Q: How can a nanobody grip a surface where greasy side chains lie beside charged ones? That is the problem posed by this site on a DUF2845 domain-containing protein from Spartinivicinus.

Target: MSAAGSKIIFIVMILFSIESYAMRCGSKLVLEGYSKSKVLKLCGKPQSKHTYSEKIIEKQENGTRKVFHTEKEVWLYKGVGGRKPREVIFDGDKVNAIKVAN

Starting nanobody: QVQLVESGGGLVQAGDSLRLSCAASGRTSSLAIMGWFRQAPGKERERVASILLIIGRTDYADSVKGRFTISRDNAKRTLYLQMNTLKPEDTAVYYCAAQDEDSEVYWGQGTQVTVSS

Co-folded model of the target and the binder:
């Protein structure tokens, strides 16, 4: 199942061109918009977690700038079977992006 | 566990518009991505458009960008492809496809679109 499922998943991800939008955990797919609880159910605990701060600059009508900071939580999942690791980036409770980690 | 049924194909003239529909039934709550593919005689099946169901992000093949629009209704059981400014090169069998969260892929039977010059 898992070995055959891995080959099928790889072919289908290429067919739909979703490699930049998805993370695979066995046969399960994790996509943008999934909740933290759903990611845990599908993929289990990440290898590590960290947060970082993003600066948002809002230009005011009077030409001045207002600076806000938002925090993003990142979960690292180590690849299985030689696959590259993935970073799952959360905005609040929801997957905001999934990136290949180096 | 998921059935996909396309409709809306037919014979039209170049420059016309056509709207394809794909009705999904069965265990549709686990679907993650849907899309449209097409296959012209003697050619390989190619992706036309896709949509991530939770966030609504769309993607299009270069050959149809600006002319075709993928969408779905609020009930999330019907997928559409609005095809505008049709060209003879768009002649193909169009297939609805979906993938669930368990990575199973489902295909419809296809609907013929023929664009005459």

A: It has to cover hydrophobic target residues such as V12, L15, F16 and L29 while accommodating K28, E32 and K38. Numbering is sequential along each chain, with no antibody scheme. Every structure and outcome here comes from computational prediction, not from an assay.

Q: What happens with G to S at position 35 and D to V at position 102 of the binder?

A: G35 in CDR1 grazes target F16, and D102 in CDR3 forms a salt bridge with target K28. The pair is predicted to impair binding. No reliable pose emerges; the lost charge may matter, but neither replacement is isolated.

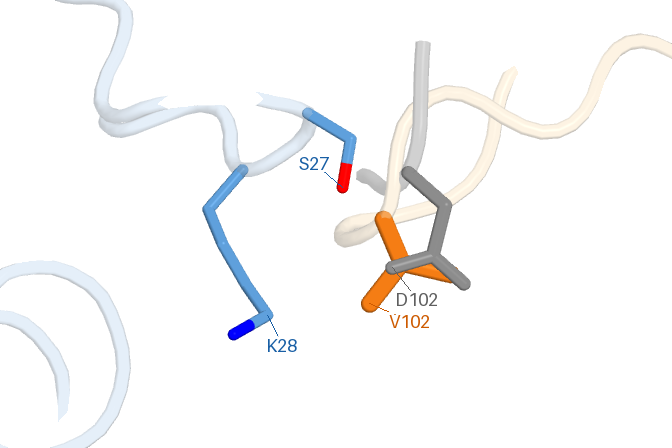
D to V at position 102 near target S27 and K28, with the old side chain gray, the new one orange and target residues blue. Here and below, any dashes link polar atoms that lie close in one sampled model; the text counts only contacts that most of the models share.

Q: And S to F at position 103?

A: S103 touches target I9 and hydrogen-bonds to the backbone of target S27. This design comes out behind in the prediction, with no dependable structure to show why.

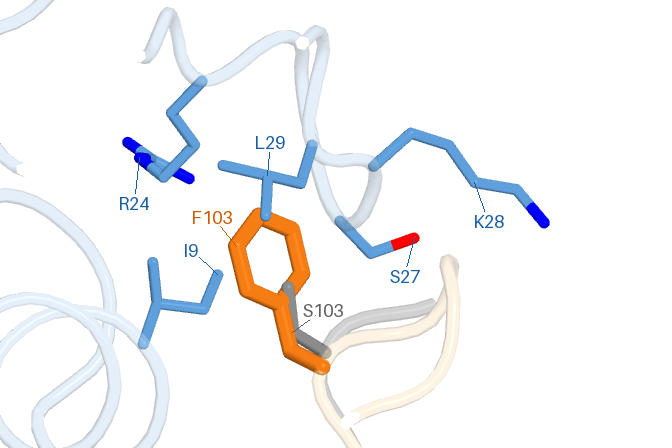
S to F at position 103, near target I9, R24 and S27.

Q: What about L to R at position 52?

A: L52 in CDR2 rests against target Y21. The variant is predicted to bind more weakly. Its placement is uncertain, leaving the cause open.

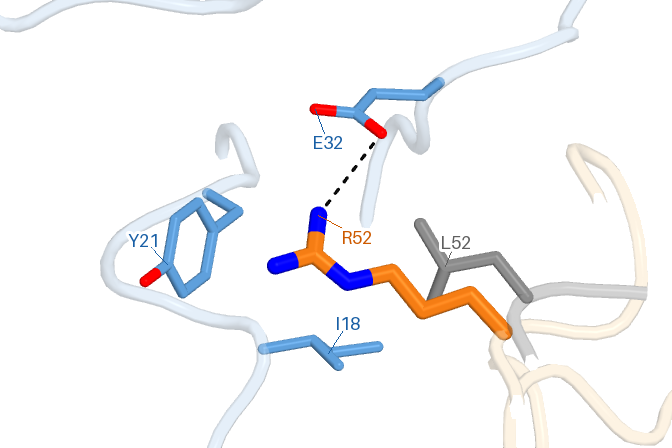
L to R at position 52, near target I18, Y21 and E32.

Q: Suppose I to Y at position 33, L to M at position 52 and I to F at position 54 come together?

A: I33 contacts target F16 and I18, L52 meets target Y21, and I54 lies against target G33 and Y34. Predicted binding weakens. The rings may be too bulky, though no trustworthy pose confirms it.

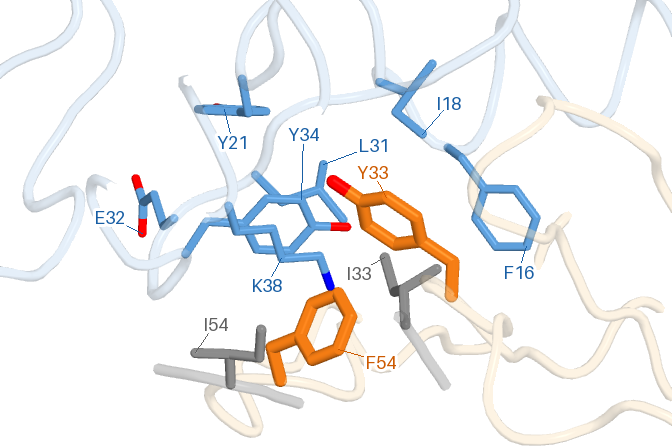
I to F at position 54 and I to Y at position 33, near target F16, I18 and Y34.

Q: How does I to R at position 55 fare?

A: I55 leans on target E32. The replacement is predicted to impair binding, so the starting design remains the incumbent, the best so far. No clear pose forms; a nearby opposite charge evidently guarantees nothing.

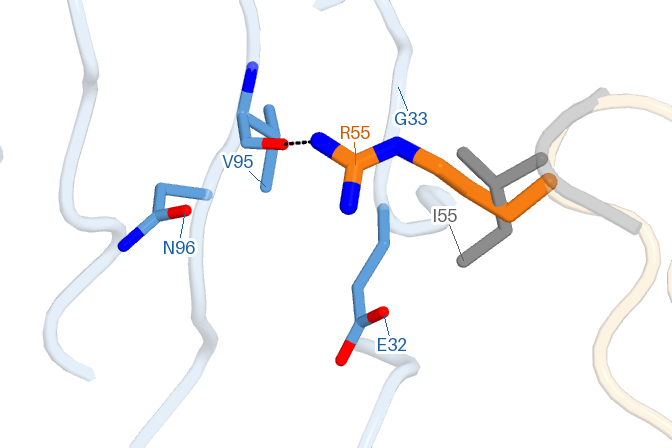
I to R at position 55, near target E32 and G33.

Q: What of E to D at position 101 with V to A at position 105?

A: E101 pairs backbones with target L29, touches and hydrogen-bonds to target Y34, and forms a salt bridge with target K38. V105 contacts target V12. This design comes out ahead in the prediction and becomes the incumbent. D101 retains those contacts except the Y34 hydrogen bond, and adds target L42, while A105 only brushes target L15. Binder D102 gains a hydrogen bond to target S27, and binder R47 leaves target F16. Shorter side chains may seat CDR3 better, though either could be responsible.

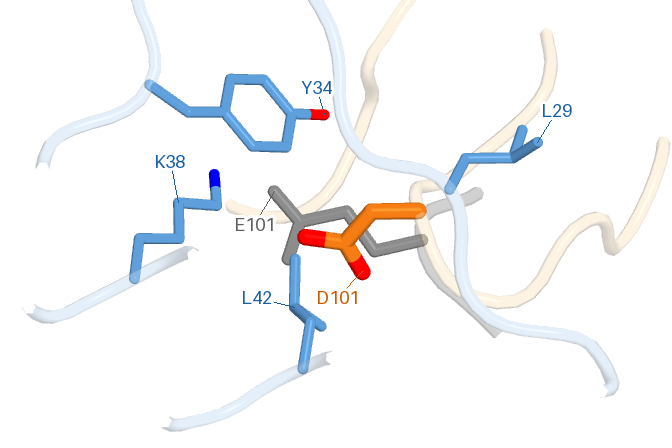
E to D at position 101, near target L29, Y34, K38 and L42.

Q: What does L to R at position 52 do on this incumbent?

A: It removes the leucine that met target Y21 at the start. Binding is predicted to be far weaker, and without a credible pose, contacts cannot explain it.

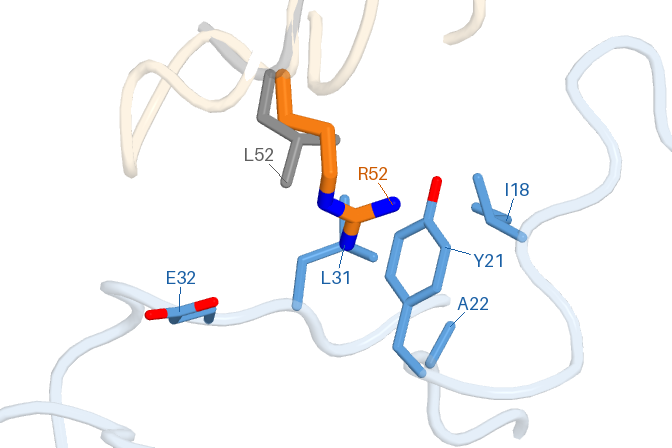
L to R at position 52, overlaid on the earlier design's pose near target Y21 and E32.

Q: And I to Q at position 33, D to S at position 101 and D to Q at position 102?

A: I33 touches target F16, while D101 and D102 pair with target K38 and K28 respectively. The design falls far behind in the prediction, with no settled pose. Removing both acids plausibly costs both salt bridges, and a polar residue beside F16 may add to the damage.

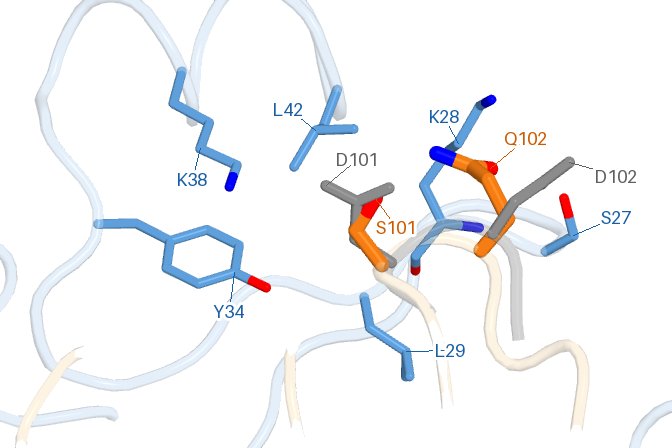
D to S at position 101 and D to Q at position 102, overlaid on the earlier design's pose near target K28 and K38.

Q: How about D to G at position 101 with D to L at position 102?

A: Besides those lysines, D101 contacts target L29, Y34 and L42, and D102 hydrogen-bonds to target S27. These replacements are predicted to impair binding severely. The geometry is unresolved, but neither residue offers a charge, and glycine may loosen the loop.

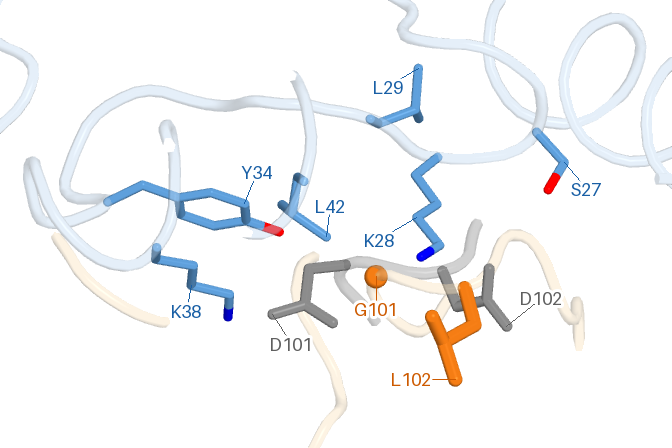
D to G at position 101 and D to L at position 102, near target K28, Y34 and K38.

Q: Or D to S at position 101 with D to V at position 102?

A: The same aspartates are replaced, the partners of target K38 and K28. Predicted binding is again much weaker, with no reliable pose. A hydroxyl and a hydrophobic branch seem poor substitutes for carboxylates facing lysines.

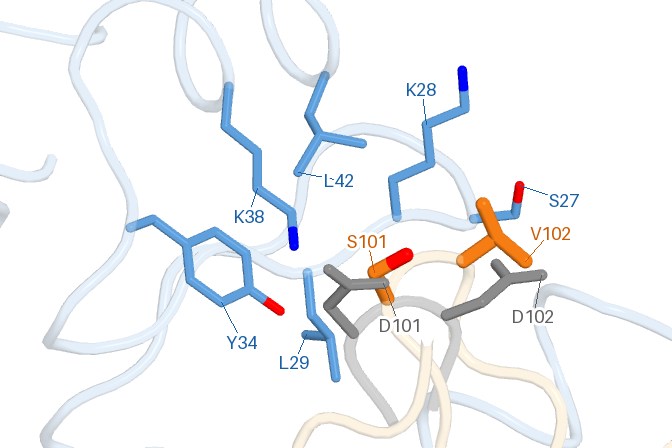
D to S at position 101 and D to V at position 102, near target K28 and K38.

Q: What follows from I to V at position 33, D to E at position 102 and S to D at position 103?

A: I33 meets target F16, D102 engages target S27 and K28, and S103 hydrogen-bonds to the S27 backbone. The prediction puts this design far behind and cannot place it firmly. Position 102 stays acidic, so negative charge alone appears insufficient, but no single replacement can be blamed.

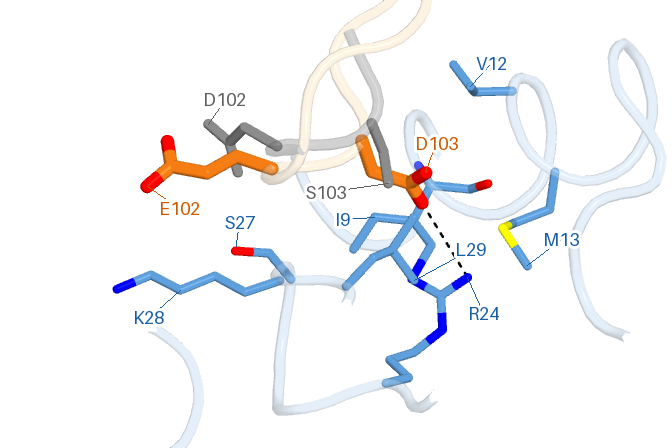
S to D at position 103 and D to E at position 102, near target R24, S27 and K28.

Q: And R to Y at position 57, D to W at position 101 and S to Y at position 103?

A: R57 forms a salt bridge with target E32, as D101 does with target K38, and S103 bonds to target S27. The variant is predicted to bind far more weakly. Lost charge pairing or crowding could be responsible, although the pose is too uncertain to tell.

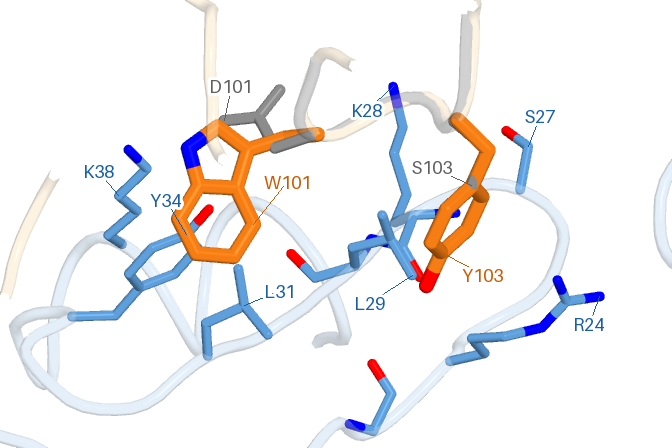
D to W at position 101 and S to Y at position 103, overlaid on the earlier design's pose near target S27, Y34 and K38.

Q: What about Q to L at position 99?

A: In the incumbent, Q99 of CDR3 lies against target F16. Leucine is predicted to improve binding and is carried forward. It contacts target V12, F16 and L29, so the likely gain comes from putting hydrocarbon in place of a polar amide within a greasy patch. Binder R47 also regains F16 and hydrogen-bonds to target S17, while binder S50 loses F16.

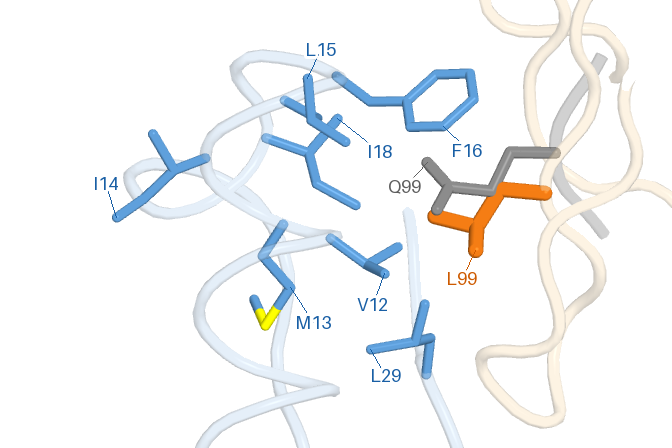
Q to L at position 99, near target V12, F16 and L29.

Q: How do I to L at position 33, A to S at position 98 and L to Y at position 99 fare?

A: I33 touches target F16, A98 grazes it, and L99 occupies the patch just described. This design comes out behind in the prediction. The pose shifts: L33 and Y99 now meet target F10 and L31, S98 skims F10, and binder F37 trades target L15 and F16 for F10 and M13. Tyrosine may be too large for the original fit, though it is not tested alone.

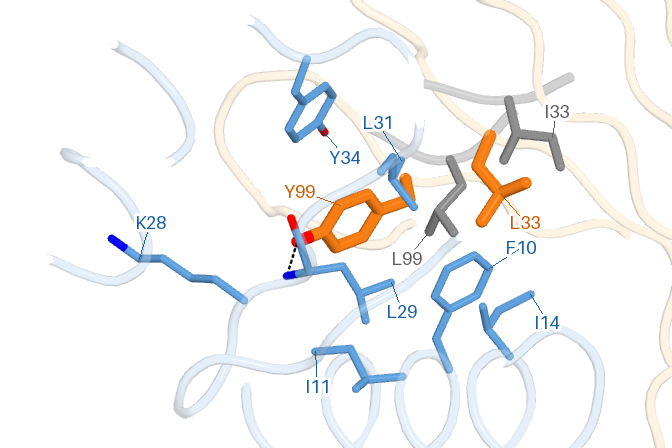
L to Y at position 99 and I to L at position 33, near target F10, L29 and L31.

Q: What happens with L to R at position 52, R to K at position 57 and S to F at position 103?

A: L52 touches target Y21, R57 pairs with target E32, and S103 contacts target I9 and S27. The combination is predicted to bind more tightly and becomes the incumbent. R52 still meets Y21, K57 has no lasting contact, and F103 gives up serine's hydrogen bonds to spread across target I9, M13, R24, S27, K28 and L29. That broad packing is a plausible source of the gain. Yet F103 and R52 each came out behind alone in earlier designs, so their effects seem to depend on the surrounding sequence.

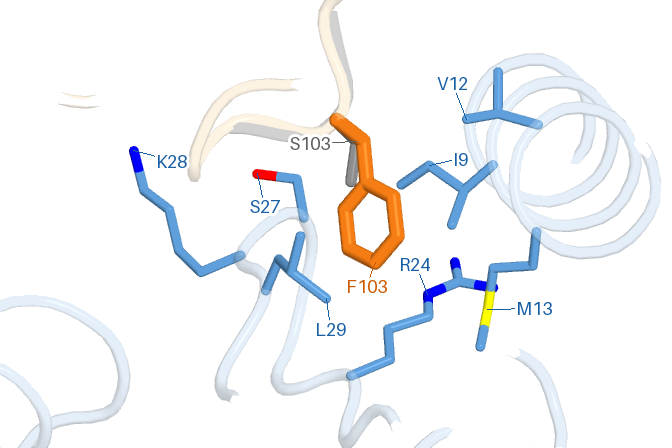
S to F at position 103, near target I9, M13, R24 and L29.

Q: And L to P at position 99?

A: L99 sits among target V12, F16 and L29. Proline is predicted to impair binding greatly. Of those contacts it keeps only F16, probably covering the patch poorly while constraining the loop's backbone.

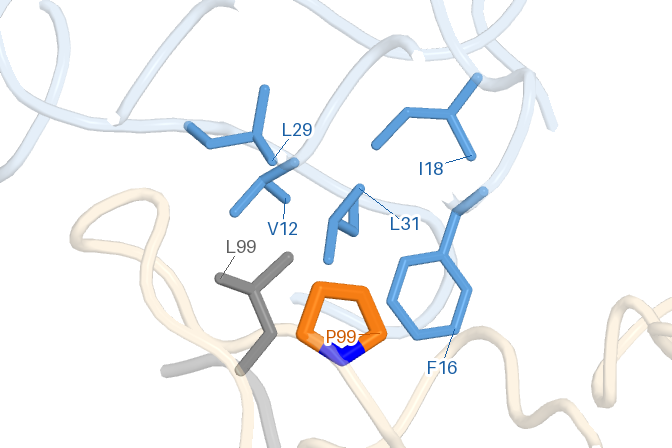
L to P at position 99, near target V12, F16 and L29.

Q: What of D to E at position 101 with F to L at position 103?

A: D101 engages target L29, Y34, K38 and L42, and F103 covers the surface around target I9 and M13. The prediction places this design behind. E101 keeps the backbone bond and salt bridge but loses L42 and the incumbent's hydrogen bond to Y34; L103 loses target M13 and K28. Either loss of fit could explain it.

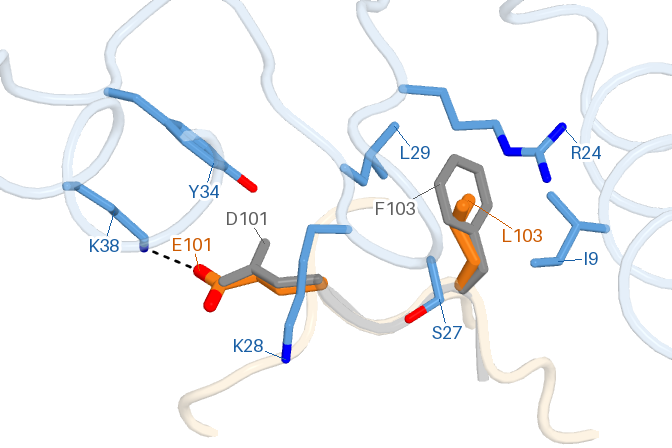
F to L at position 103 and D to E at position 101, near target I9, L29, Y34 and K38.

Q: How about I to L at position 55?

A: I55 rests on target E32. Its isomer is predicted to bind more weakly. L55 touches target E32 and G33, and binder K57 gains a salt bridge to E32, while binder R47 loses target F16. These mixed changes offer no clear explanation.

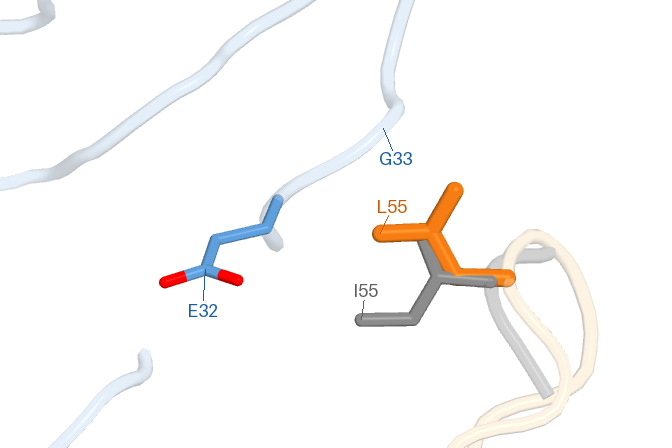
I to L at position 55, near target E32 and G33.

Q: And I to K at position 54 with L to N at position 99?

A: I54 lies against target G33 and Y34, and L99 against target V12, F16 and L29. The design comes out far behind in the prediction and lacks a dependable pose. Polar groups probably suit these packing sites poorly, though their separate effects are unknown.

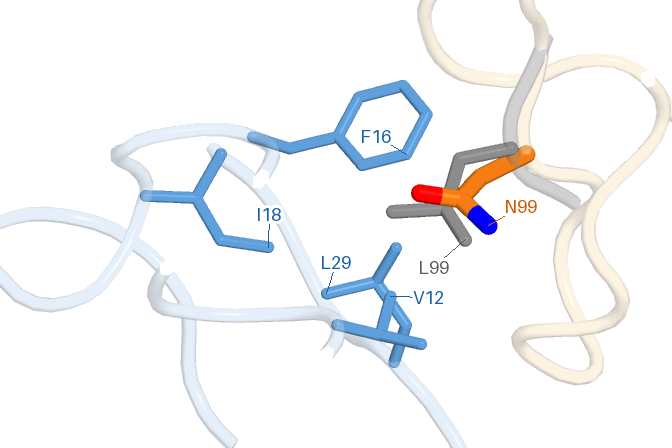
L to N at position 99, overlaid on the earlier design's pose near target V12, F16 and L29.

Q: Which design is best overall?

A: The incumbent carrying R52, K57, L99, D101, F103 and A105. It is predicted to bind far more tightly than the start, with a confidently modelled interface.

Final sequence: QVQLVESGGGLVQAGDSLRLSCAASGRTSSLAIMGWFRQAPGKERERVASIRLIIGKTDYADSVKGRFTISRDNAKRTLYLQMNTLKPEDTAVYYCAALDDDFEAYWGQGTQVTVSS

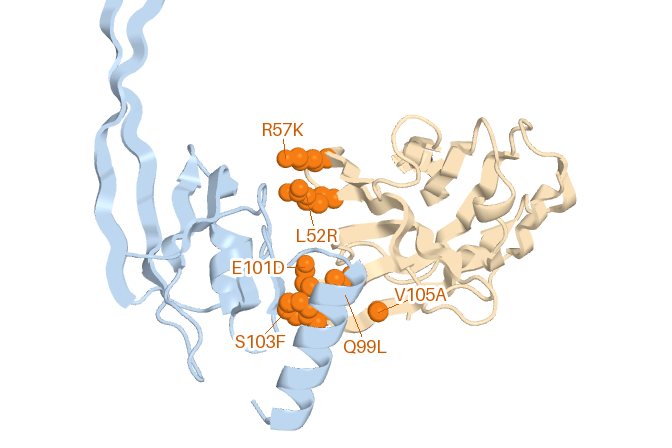
The final complex, with the target pale blue, the binder pale orange and side chains that differ from the start as orange spheres.

Q: So what does this target want from a binder?

A: The predictions favor a CDR3 with acids flanked by hydrophobic residues. Leucine at position 99 covers target V12, F16 and L29, and is the only gain traced to a single replacement. Aspartates at 101 and 102 face target K38 and K28. Phenylalanine at 103 packs broadly, though it is favored only in the later sequence, alongside R52 and K57.

Around that loop, binder F37, R47, A97, A105 and W107 enclose target L15 and F16. Binder R52 meets target Y21, and isoleucines at 33, 54 and 55 cover target I18 and the stretch from L31 to Y34.

The predictions disfavor designs that remove the acids, put proline, a polar residue or a large ring at 99, or replace those isoleucines, although much of that evidence comes from combined replacements.